The target was a Rap1a immunity protein domain-containing protein from an unclassified Bosea, and the sequence used may be just one domain of it. The site was a largely helical surface with adjoining loops, where phenylalanines and alanines lay among polar and charged side chains.

Target sequence: MSENVSTKREFRVSTRAFASALRAILVASAYLAGVSGAQAQLVAVVGTGTAKCSQFNDSIVVRVEEEREYFAWAQGYMSGVLIGAPPNVDDNLLLIPEGFPIAAQMNFMRSFCKNRPSSSYSDGVEALYRALGGKALR

The binder was a nanobody (VHH) that began as: EVQLVESGGGLVQPGGSLTLSCAASGFTVRGLVVAWYRQAPGKKRELVAGVFDEDDIHYMDSVKGRFTISRDNAKNSVYLQMNSLRAEDTAVYYCAALDLDRGIEMYWGQGTLVTVSS

This is the structural model for those sequences.
């Protein structure tokens, strides 16, 4: 039968080894949980692209030049996504590929917002990034 | 089990025609953005054609007038009619669908090979 004395001696040595291993496991677990929690962090998007599609739709009817201002924001947003992408994600993505020029991309945004007036313009920009073949968005 | 399955690829002579089909299961293509992409050896994947809205159908310049994308909601399928095929159209063709309403998810098929060779 196992002896409490024998177990206590092994436990003493094992306890220090356990404590060290347990600290390493807890640190590793906290690191992984921290990485996951960082992905769930709320991010406040700012600028023209936070407007609702209804505002975009109204604005471009009145003043065509405002469409270029919105799209400039879209390109900045997508550039930011690309710059912040993890290694080997979207490394070779072109934001202005020959087969999907700016005019077609602006039409994509018009179609998105025509059908989704209560969405934000930035929601449409995320959809455009995916249509360009991008994967870095959540 | 969400799937897009392409079919209809094969070997064809220059000037020939092919129809690619893309059958969806596990979700409906109605109201989604649907598109065809292609990737030739050593090249980046490129958008060939897309239905972004009922009134917004896009084609890359090199395929305009030769290719036609369509959606059949009753068959839950997407098609690419390819006419006047050229050697430079040789690629693996991928069907894709993008759900814009919730989660903004992109679904991809496994691809079908089109080879245009004399």
């Amino acid at each position: 039968m196992s002896e409490n004395v024998s177990t206590k001696r092994e436990f003493r040595v094992s306890t220090r080894a356990f404590a060290s291993a347990l600290r390493a496991i807890l640190v590793a677990s906290a690191y992984l949980a921290g990485v996951s929690g960082a992905q769930a962090q709320l991010v406040a998007v700012v600028g023209t692209g936070t407007a609702k599609c209804s505002q975009f739709n109204d604005s471009i009817v009145v003043r065509v030049e405002e469409e270029r201002e919105y799209f400039a924001w879209a390109q900045g947003y997508m550039s930011g996504v690309l710059i912040g992408a993890p290694p080997n994600v979207d490394d070779n993505l072109l934001l202005i590929p020959e087969g999907f020029p700016i005019a077609a991309q602006m039409n994509f945004m018009r179609s998105f917002c025509k059908n989704r007036p209560s969405s934000s313009y930035s929601d449409g920009v995320e959809a455009l990034y995916r249509a360009l073949g991008g994967k870095a968005l959540r | 089990e969400v799937q897009l399955v392409e079919s209809g690829g094969g070997l064809v002579q220059p000037g020939g025609s092919l129809t690619l089909s893309c059958a969806a299961s596990g979700f409906t293509v109605r109201g989604l953005v649907v598109a065809w992409y292609r990737q030739a050896p050593g090249k980046k994947r490129e958008l060939v054609a897309g239905v972004f809205d009922e009134d917004d159908i896009h084609y890359m310049d090199s395929v305009k007038g030769r290719f036609t994308i369509s959606r059949d909601n009753a068959k839950n399928s997407v098609y690419l009619q390819m006419n006047s095929l050229r050697a430079e159209d040789t690629a693996v063709y991928y069907c894709a669908a993008l759900d814009l309403d919730r989660g903004i998810e992109m679904y991809w098929g496994q691809g079908t090979l089109v080879t245009v060779s004399s």

Numbering runs sequentially along each chain and follows no antibody scheme. Every structure and outcome here was computed, and none was confirmed by experiment. Each design added one mutation to the parent sequence, meaning the best one up to that point.

## Design 1: Glu54 to Asp

Changing Glu54 to Asp in the binder's CDR2 was disfavored by the calculation. Glu54 had no steady contact with the target, and the mutation kept its charge while removing one methylene. The variant could not be placed reliably on the target, so the contacts offered no explanation.

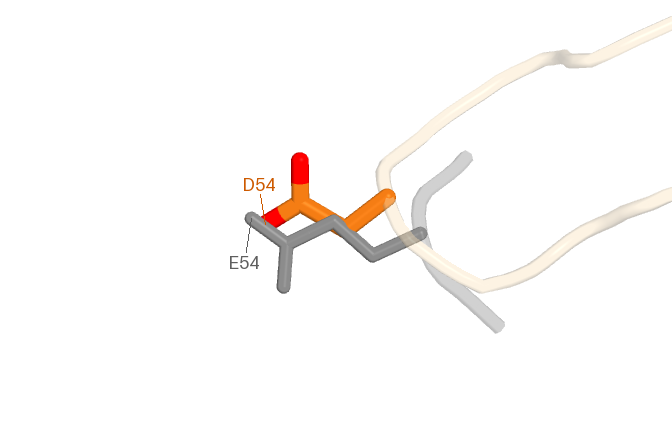
Glu54 to Asp, overlaid on the parent's pose, with the old side chain gray and the new one orange; target residues, blue in other close-ups, are too distant to appear. Only one of the repeated predictions is pictured each time, with dashes for its possible hydrogen bonds; some don't hold up in repeat predictions, and the text doesn't count them.

## Design 2: Ile104 to Pro

The calculation strongly disfavored Ile104 to Pro in CDR3. Ile104 had rested against target Ala127 while its backbone hydrogen-bonded to target Arg130. No dependable complex emerged with proline, which lacks an amide hydrogen and restricts the backbone, so it may have disrupted the loop shape behind both contacts.

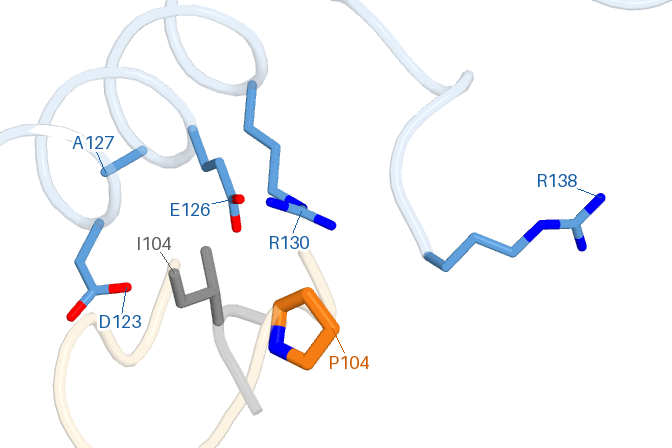
Ile104 to Pro, with target Asp123, Glu126, Ala127 and Arg130.

## Design 3: Asp55 to Ile

Asp55 to Ile, in CDR2, was heavily disfavored. The aspartate had formed a salt bridge with target Lys114, and the variant's binding mode was uncertain. A branched hydrocarbon cannot pair with lysine's charge, which plausibly accounted for part of the loss.

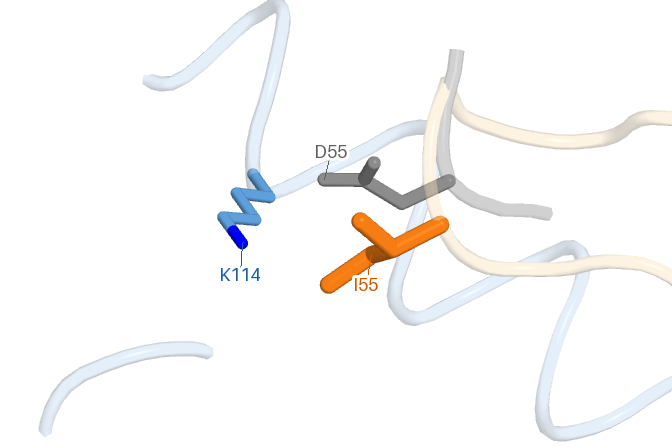
Asp55 to Ile, beside target Lys114.

## Design 4: Val33 to Phe

Val33 to Phe, in CDR1, was strongly favored by the calculation and became part of the parent sequence. Valine had made no lasting contact, whereas phenylalanine reached target Phe108 and Ala131. The larger ring probably filled a space over this nonpolar patch, shielding it from water.

Other contacts shifted too. Binder Phe52 left target Phe100 and gained Ser111 and Phe112, and binder Met106 picked up target Ala131. Binder Lys44 and Asp53 lost their packing against target Leu94 and Ser111, respectively.

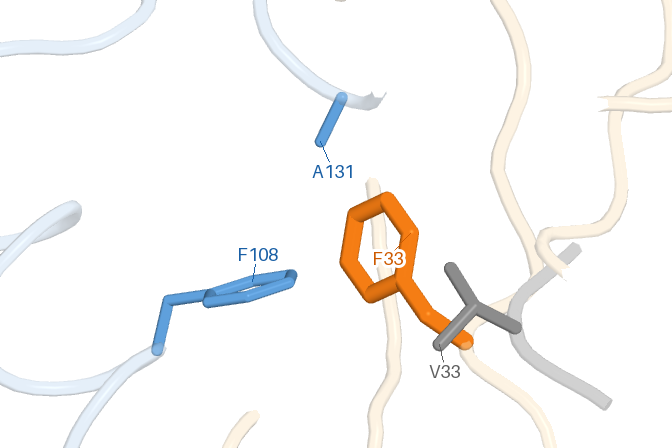
Val33 to Phe, with target Phe108 and Ala131.

## Design 5: Leu98 to Val

Shortening Leu98 to Val in CDR3 was disfavored. Leucine had touched both Ala127 and Arg130 on the target, but valine reached only Ala127. The aliphatic stem of an arginine is a useful packing surface, and losing it seems to have mattered in this parent sequence.

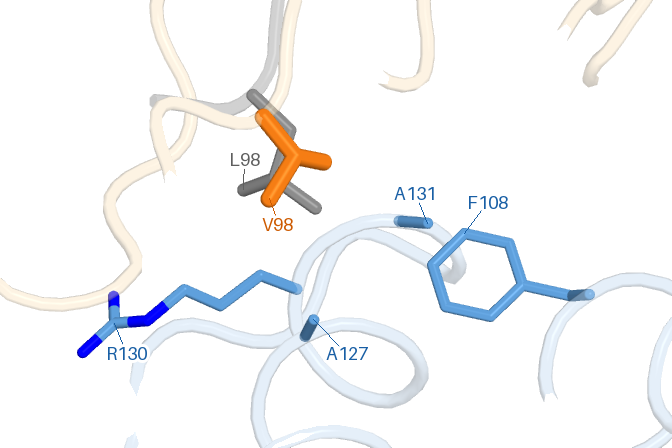
Leu98 to Val, with target Phe108, Ala127, Arg130 and Ala131.

## Design 6: Asp56 to His

The calculation was indifferent to Asp56 to His in CDR2, so the parent sequence stayed as it was. Aspartate had lain against target Asn107 and Ser111 and hydrogen-bonded to the serine. Histidine kept only the packing against Ser111, and binder Phe33 lost touch with target Ala131. The contacts did not reveal why these losses cost so little.

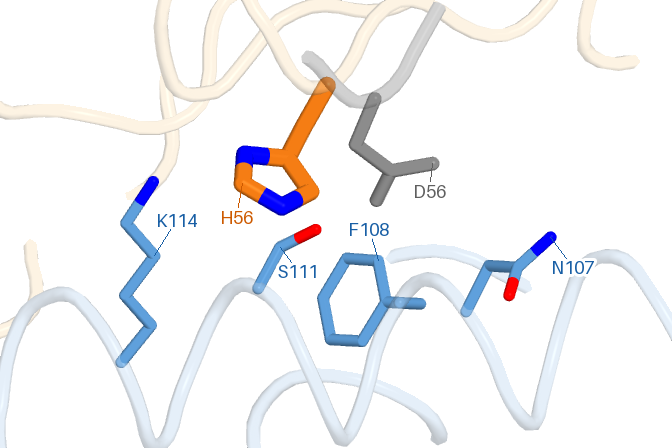
Asp56 to His, near target Asn107, Phe108, Ser111 and Lys114.

## Design 7: Asp101 to Ala

In CDR3, Asp101 to Ala came out disfavored. The salt bridge to target Arg116 disappeared, and alanine made no steady contact in its place. Binder Met106 also slipped off target Ala131. The result suggested that Arg116 was better accommodated with an acidic partner nearby.

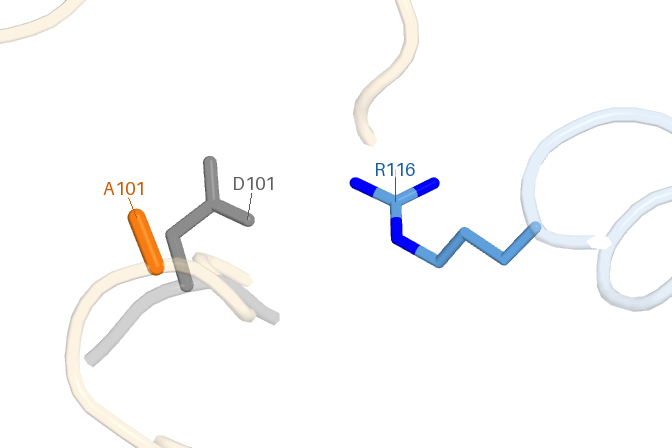
Asp101 to Ala, beside target Arg116.

## Design 8: Met106 to Arg

Mutating Met106 to Arg in CDR3 was sharply disfavored by the calculation. Methionine had covered target Arg130 and Ala131, while the variant had no trustworthy placement. A likely reason was that a flexible nonpolar contact had been exchanged for a positive charge next to the target's own arginine.

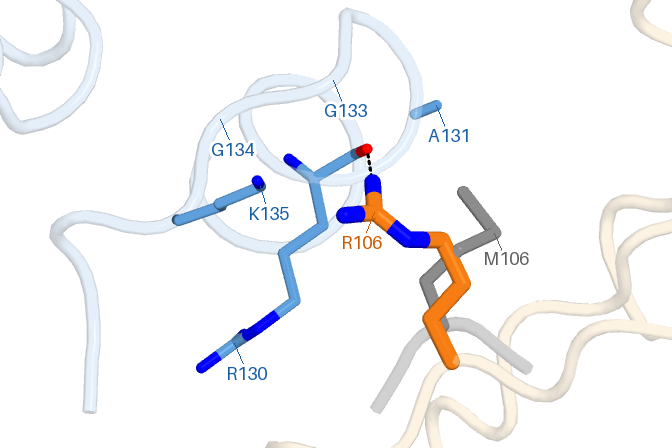
Met106 to Arg, with target Arg130, Ala131 and Lys135.

## Design 9: Leu98 to Phe

Leu98 to Phe, in CDR3, was disfavored by a wide margin. Leucine had fitted against target Ala127 and Arg130, and with phenylalanine the complex was too uncertain to assign contacts. The rigid ring may have been too bulky for the space against this helix.

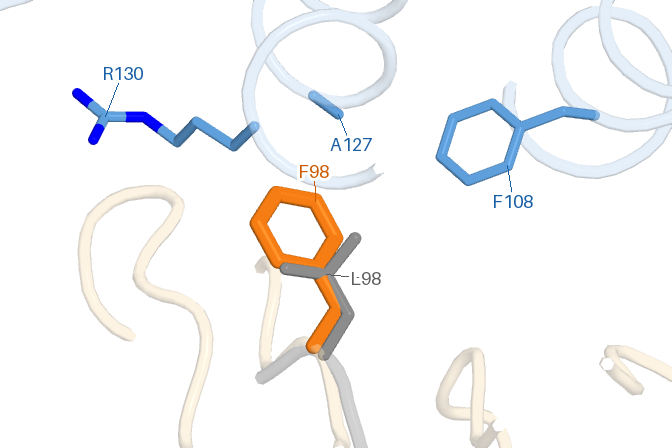
Leu98 to Phe, with target Phe108, Ala127 and Arg130.

## Design 10: Leu100 to Arg

The calculation disfavored Leu100 to Arg in CDR3. Leucine had nestled against target Phe112 and Arg116, but arginine only grazed Arg116. Lost hydrophobic contact and the meeting of like charges could both have contributed.

Binder Phe52 also traded its packing against target Ser111 and Phe112 for Ala104 and Asn107, gaining a backbone hydrogen bond to Ser111. Binder Phe33 lost target Ala131.

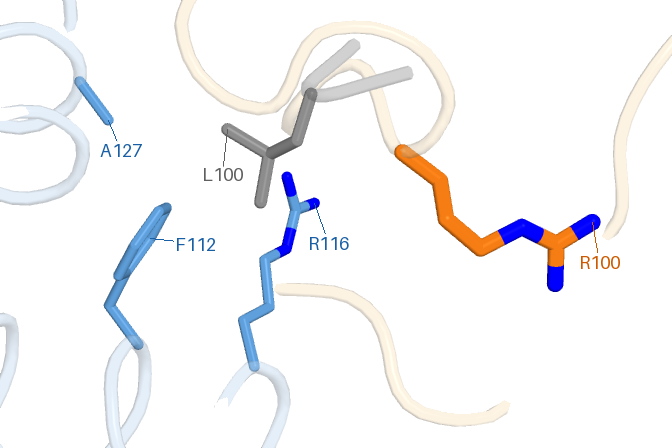
Leu100 to Arg, near target Phe112, Arg116 and Ala127.

## Design 11: Phe52 to Gln

Phe52 to Gln, in CDR2, was disfavored. The ring had spanned target Phe108, Ser111, Phe112 and Asn115. Glutamine retained Phe108 and Ser111 and added a hydrogen bond to the Phe108 backbone, which apparently did not make up for the broad aromatic surface. Elsewhere, binder Ile104 replaced Met106 in packing against target Arg130.

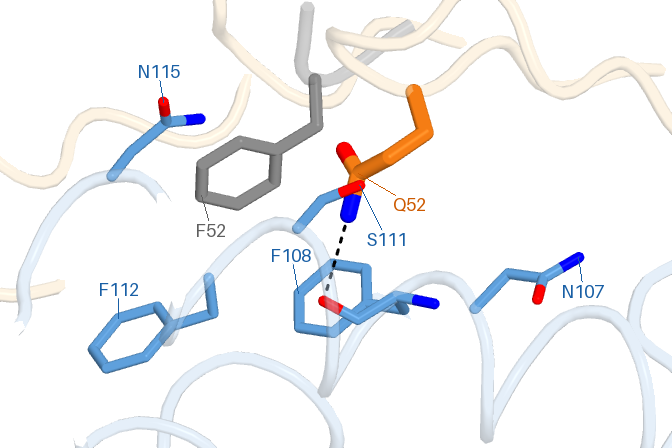
Phe52 to Gln, with target Phe108, Ser111, Phe112 and Asn115.

## Design 12: His58 to Val

Switching His58 to Val in CDR2 was disfavored by the calculation. Histidine had hydrogen-bonded to the backbone of target Gly99 and leaned on target Phe100 and Ala104. Valine kept only Phe100, suggesting that the position benefited from both reach and a polar group. Binder Met60 gained contact with target Gly99, while binder Met106 lost target Arg130 and Ala131.

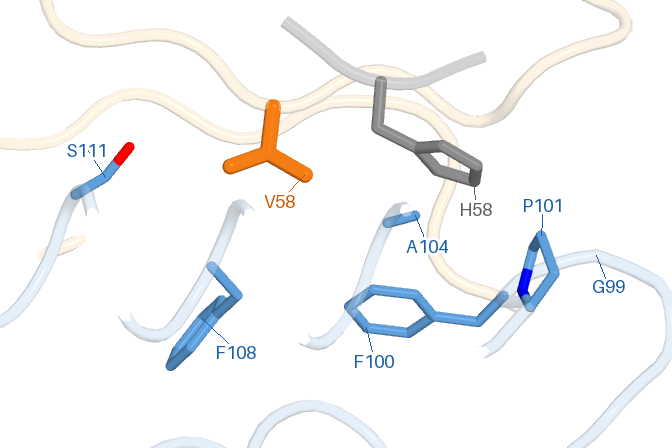
His58 to Val, with target Gly99, Phe100, Pro101 and Ala104.

## Design 13: Phe52 to Gly

The calculation heavily disfavored Phe52 to Gly in CDR2. This removed the whole side chain that had covered target Phe108, Ser111, Phe112 and Asn115, and no reliable arrangement was found. The larger penalty than with glutamine fitted a need for packing surface here, although glycine could also have loosened the loop.

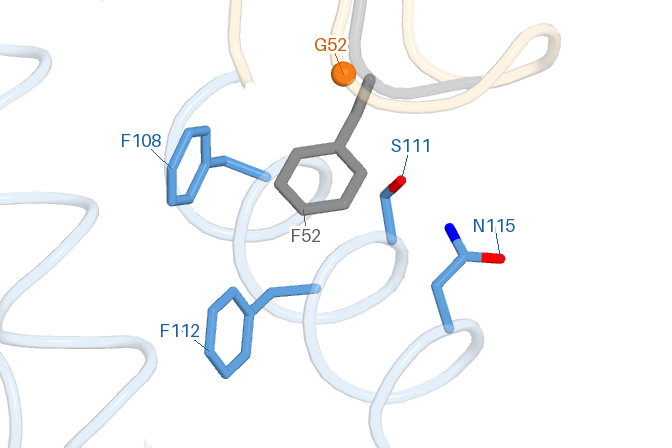
Phe52 to Gly, with target Phe108, Ser111, Phe112 and Asn115.

## Design 14: Leu100 to Trp

Leu100 to Trp, in CDR3, was neither favored nor disfavored and was not kept. Tryptophan stayed against target Arg116 but exchanged target Phe112 for Asp123. The backbone of binder Gly31 gained a hydrogen bond to Arg116, while binder Asp101 lost its salt bridge to that residue and binder Phe33 lost target Ala131. The gains and losses may have roughly cancelled.

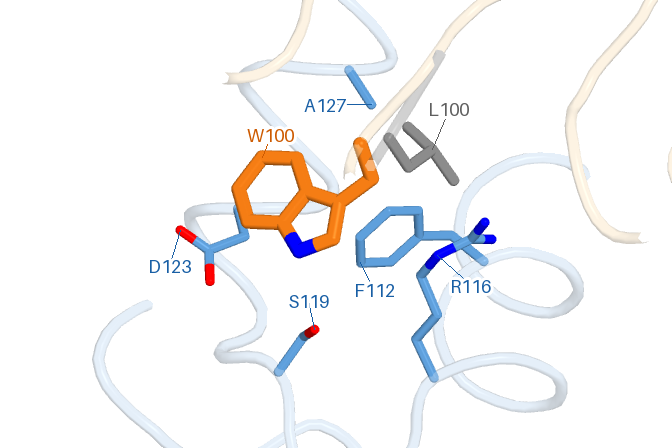
Leu100 to Trp, near target Phe112, Arg116 and Asp123.

## Design 15: Asp56 to Asn

The calculation favored Asp56 to Asn in CDR2, and it joined Phe33 in the parent sequence. Asparagine preserved both the packing and the hydrogen bond with target Ser111. Where aspartate had simply touched target Asn107, it hydrogen-bonded to that residue's backbone. An amide can donate a hydrogen bond to a carbonyl and a carboxylate cannot, which may explain the gain from so similar a shape.

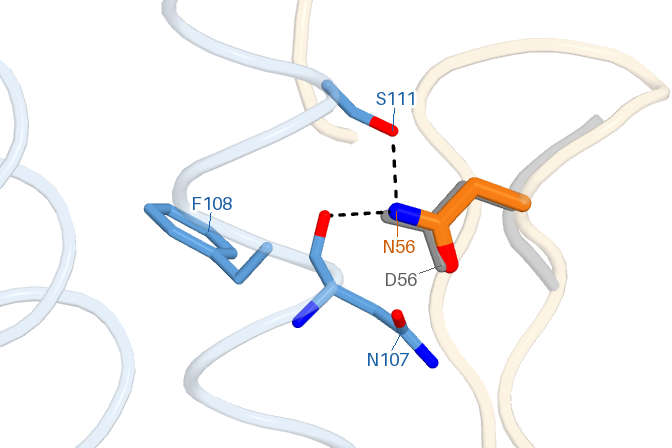
Asp56 to Asn, with target Asn107, Phe108 and Ser111.

## Design 16: Gly103 to Arg

Gly103 to Arg, in CDR3, was neutral in the calculation and was left behind. Neither residue made a steady contact with the target, so the added bulk and charge probably stayed in solvent.

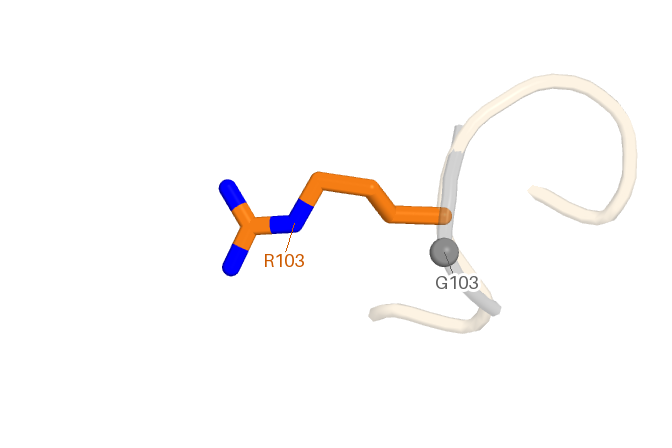
Gly103 to Arg, with no target residue close enough to show.

## Design 17: Glu54 to Asp

Glu54 to Asp, now in a parent sequence carrying Phe33 and Asn56, was favored by the calculation and carried forward. Glutamate had still made no steady contact, but aspartate hydrogen-bonded to target Ser111 and sat against both Ser111 and Lys114.

Around this CDR2 position, binder Phe52 gained target Asn107, binder Asp53 gained target Phe112, and the backbone of binder Gly31 bonded to target Arg116. Binder Asn56 gave up its hydrogen bond to Ser111, and binder Asp53 and Asp101 lost their salt bridges to target Lys114 and Arg116, respectively.

The same mutation had been disfavored in design 1. Phe33, Asn56 or both may have positioned the loop so that the shorter acid could engage, but no design separated their roles.

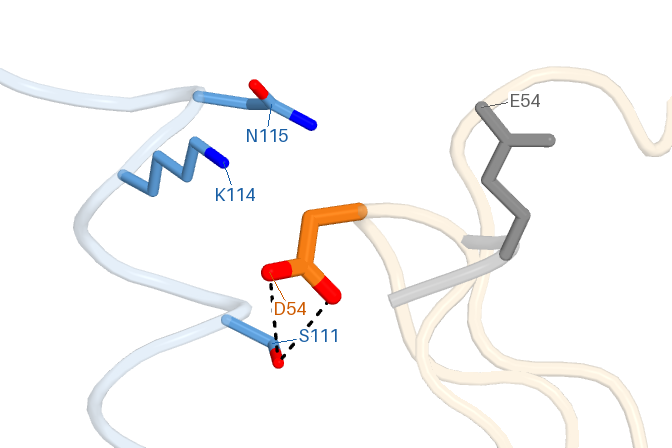
Glu54 to Asp, with the earlier binder overlaid on the new pose, beside target Ser111, Lys114 and Asn115.

## Design 18: Leu98 to Val

On the updated parent sequence, the calculation showed no clear preference over Leu98 to Val in CDR3, and leucine stayed. Valine again kept target Ala127 and lost target Arg130. The same loss had been disfavored in design 5, so these contacts alone did not explain the difference. Perhaps the altered CDR2 made the interface less dependent on this position.

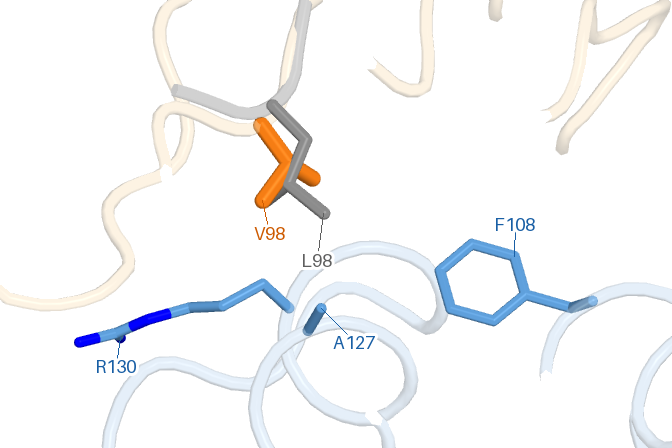
Leu98 to Val, with target Phe108, Ala127 and Arg130.

## The final sequence and what the target prefers

The best sequence overall was design 17, which combined Val33 to Phe, Asp56 to Asn and Glu54 to Asp. The calculation strongly favored it over the start, and its interface was predicted with confidence.

Final sequence: EVQLVESGGGLVQPGGSLTLSCAASGFTVRGLFVAWYRQAPGKKRELVAGVFDDDNIHYMDSVKGRFTISRDNAKNSVYLQMNSLRAEDTAVYYCAALDLDRGIEMYWGQGTLVTVSS

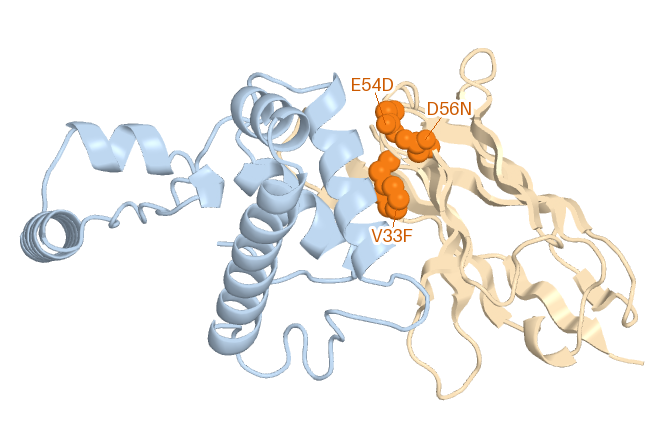
The final complex, with the target pale blue, the binder pale orange and the changed side chains Phe33, Asp54 and Asn56 as orange spheres.

The predictions favored aromatic side chains at binder positions 33 and 52, both against target Phe108. Beside them, nonpolar CDR3 residues covered the helical surface: Leu98, Ile104 and Met106 around target Ala127, Arg130 and Ala131, and Leu100 on target Phe112 and Arg116. Position 100 tolerated tryptophan, while position 98 accepted valine only after CDR2 had changed.

Around that core, the calculation preferred short polar side chains facing the target stretch from Asn107 to Arg116. In the final model, binder Asp54 bonded to target Ser111, and binder Asp53 had become the acidic partner of target Arg116. Binder Asp55, Asn56 and Asp101 were each preferred when tested, though none held a steady contact in that model. Binder His58 bonded to the target backbone, as did framework Tyr37 and Lys44, which were never varied.

The predictions argued against proline at binder position 104, arginine at 100 or 106 near the target's arginines, phenylalanine at 98, loss of the ring at 52 or 58, and nonpolar replacements for the acids at 55 and 101. Preferences at 54 and 98 depended on the rest of the sequence, so a conservative mutation can be worth retesting once the interface has changed.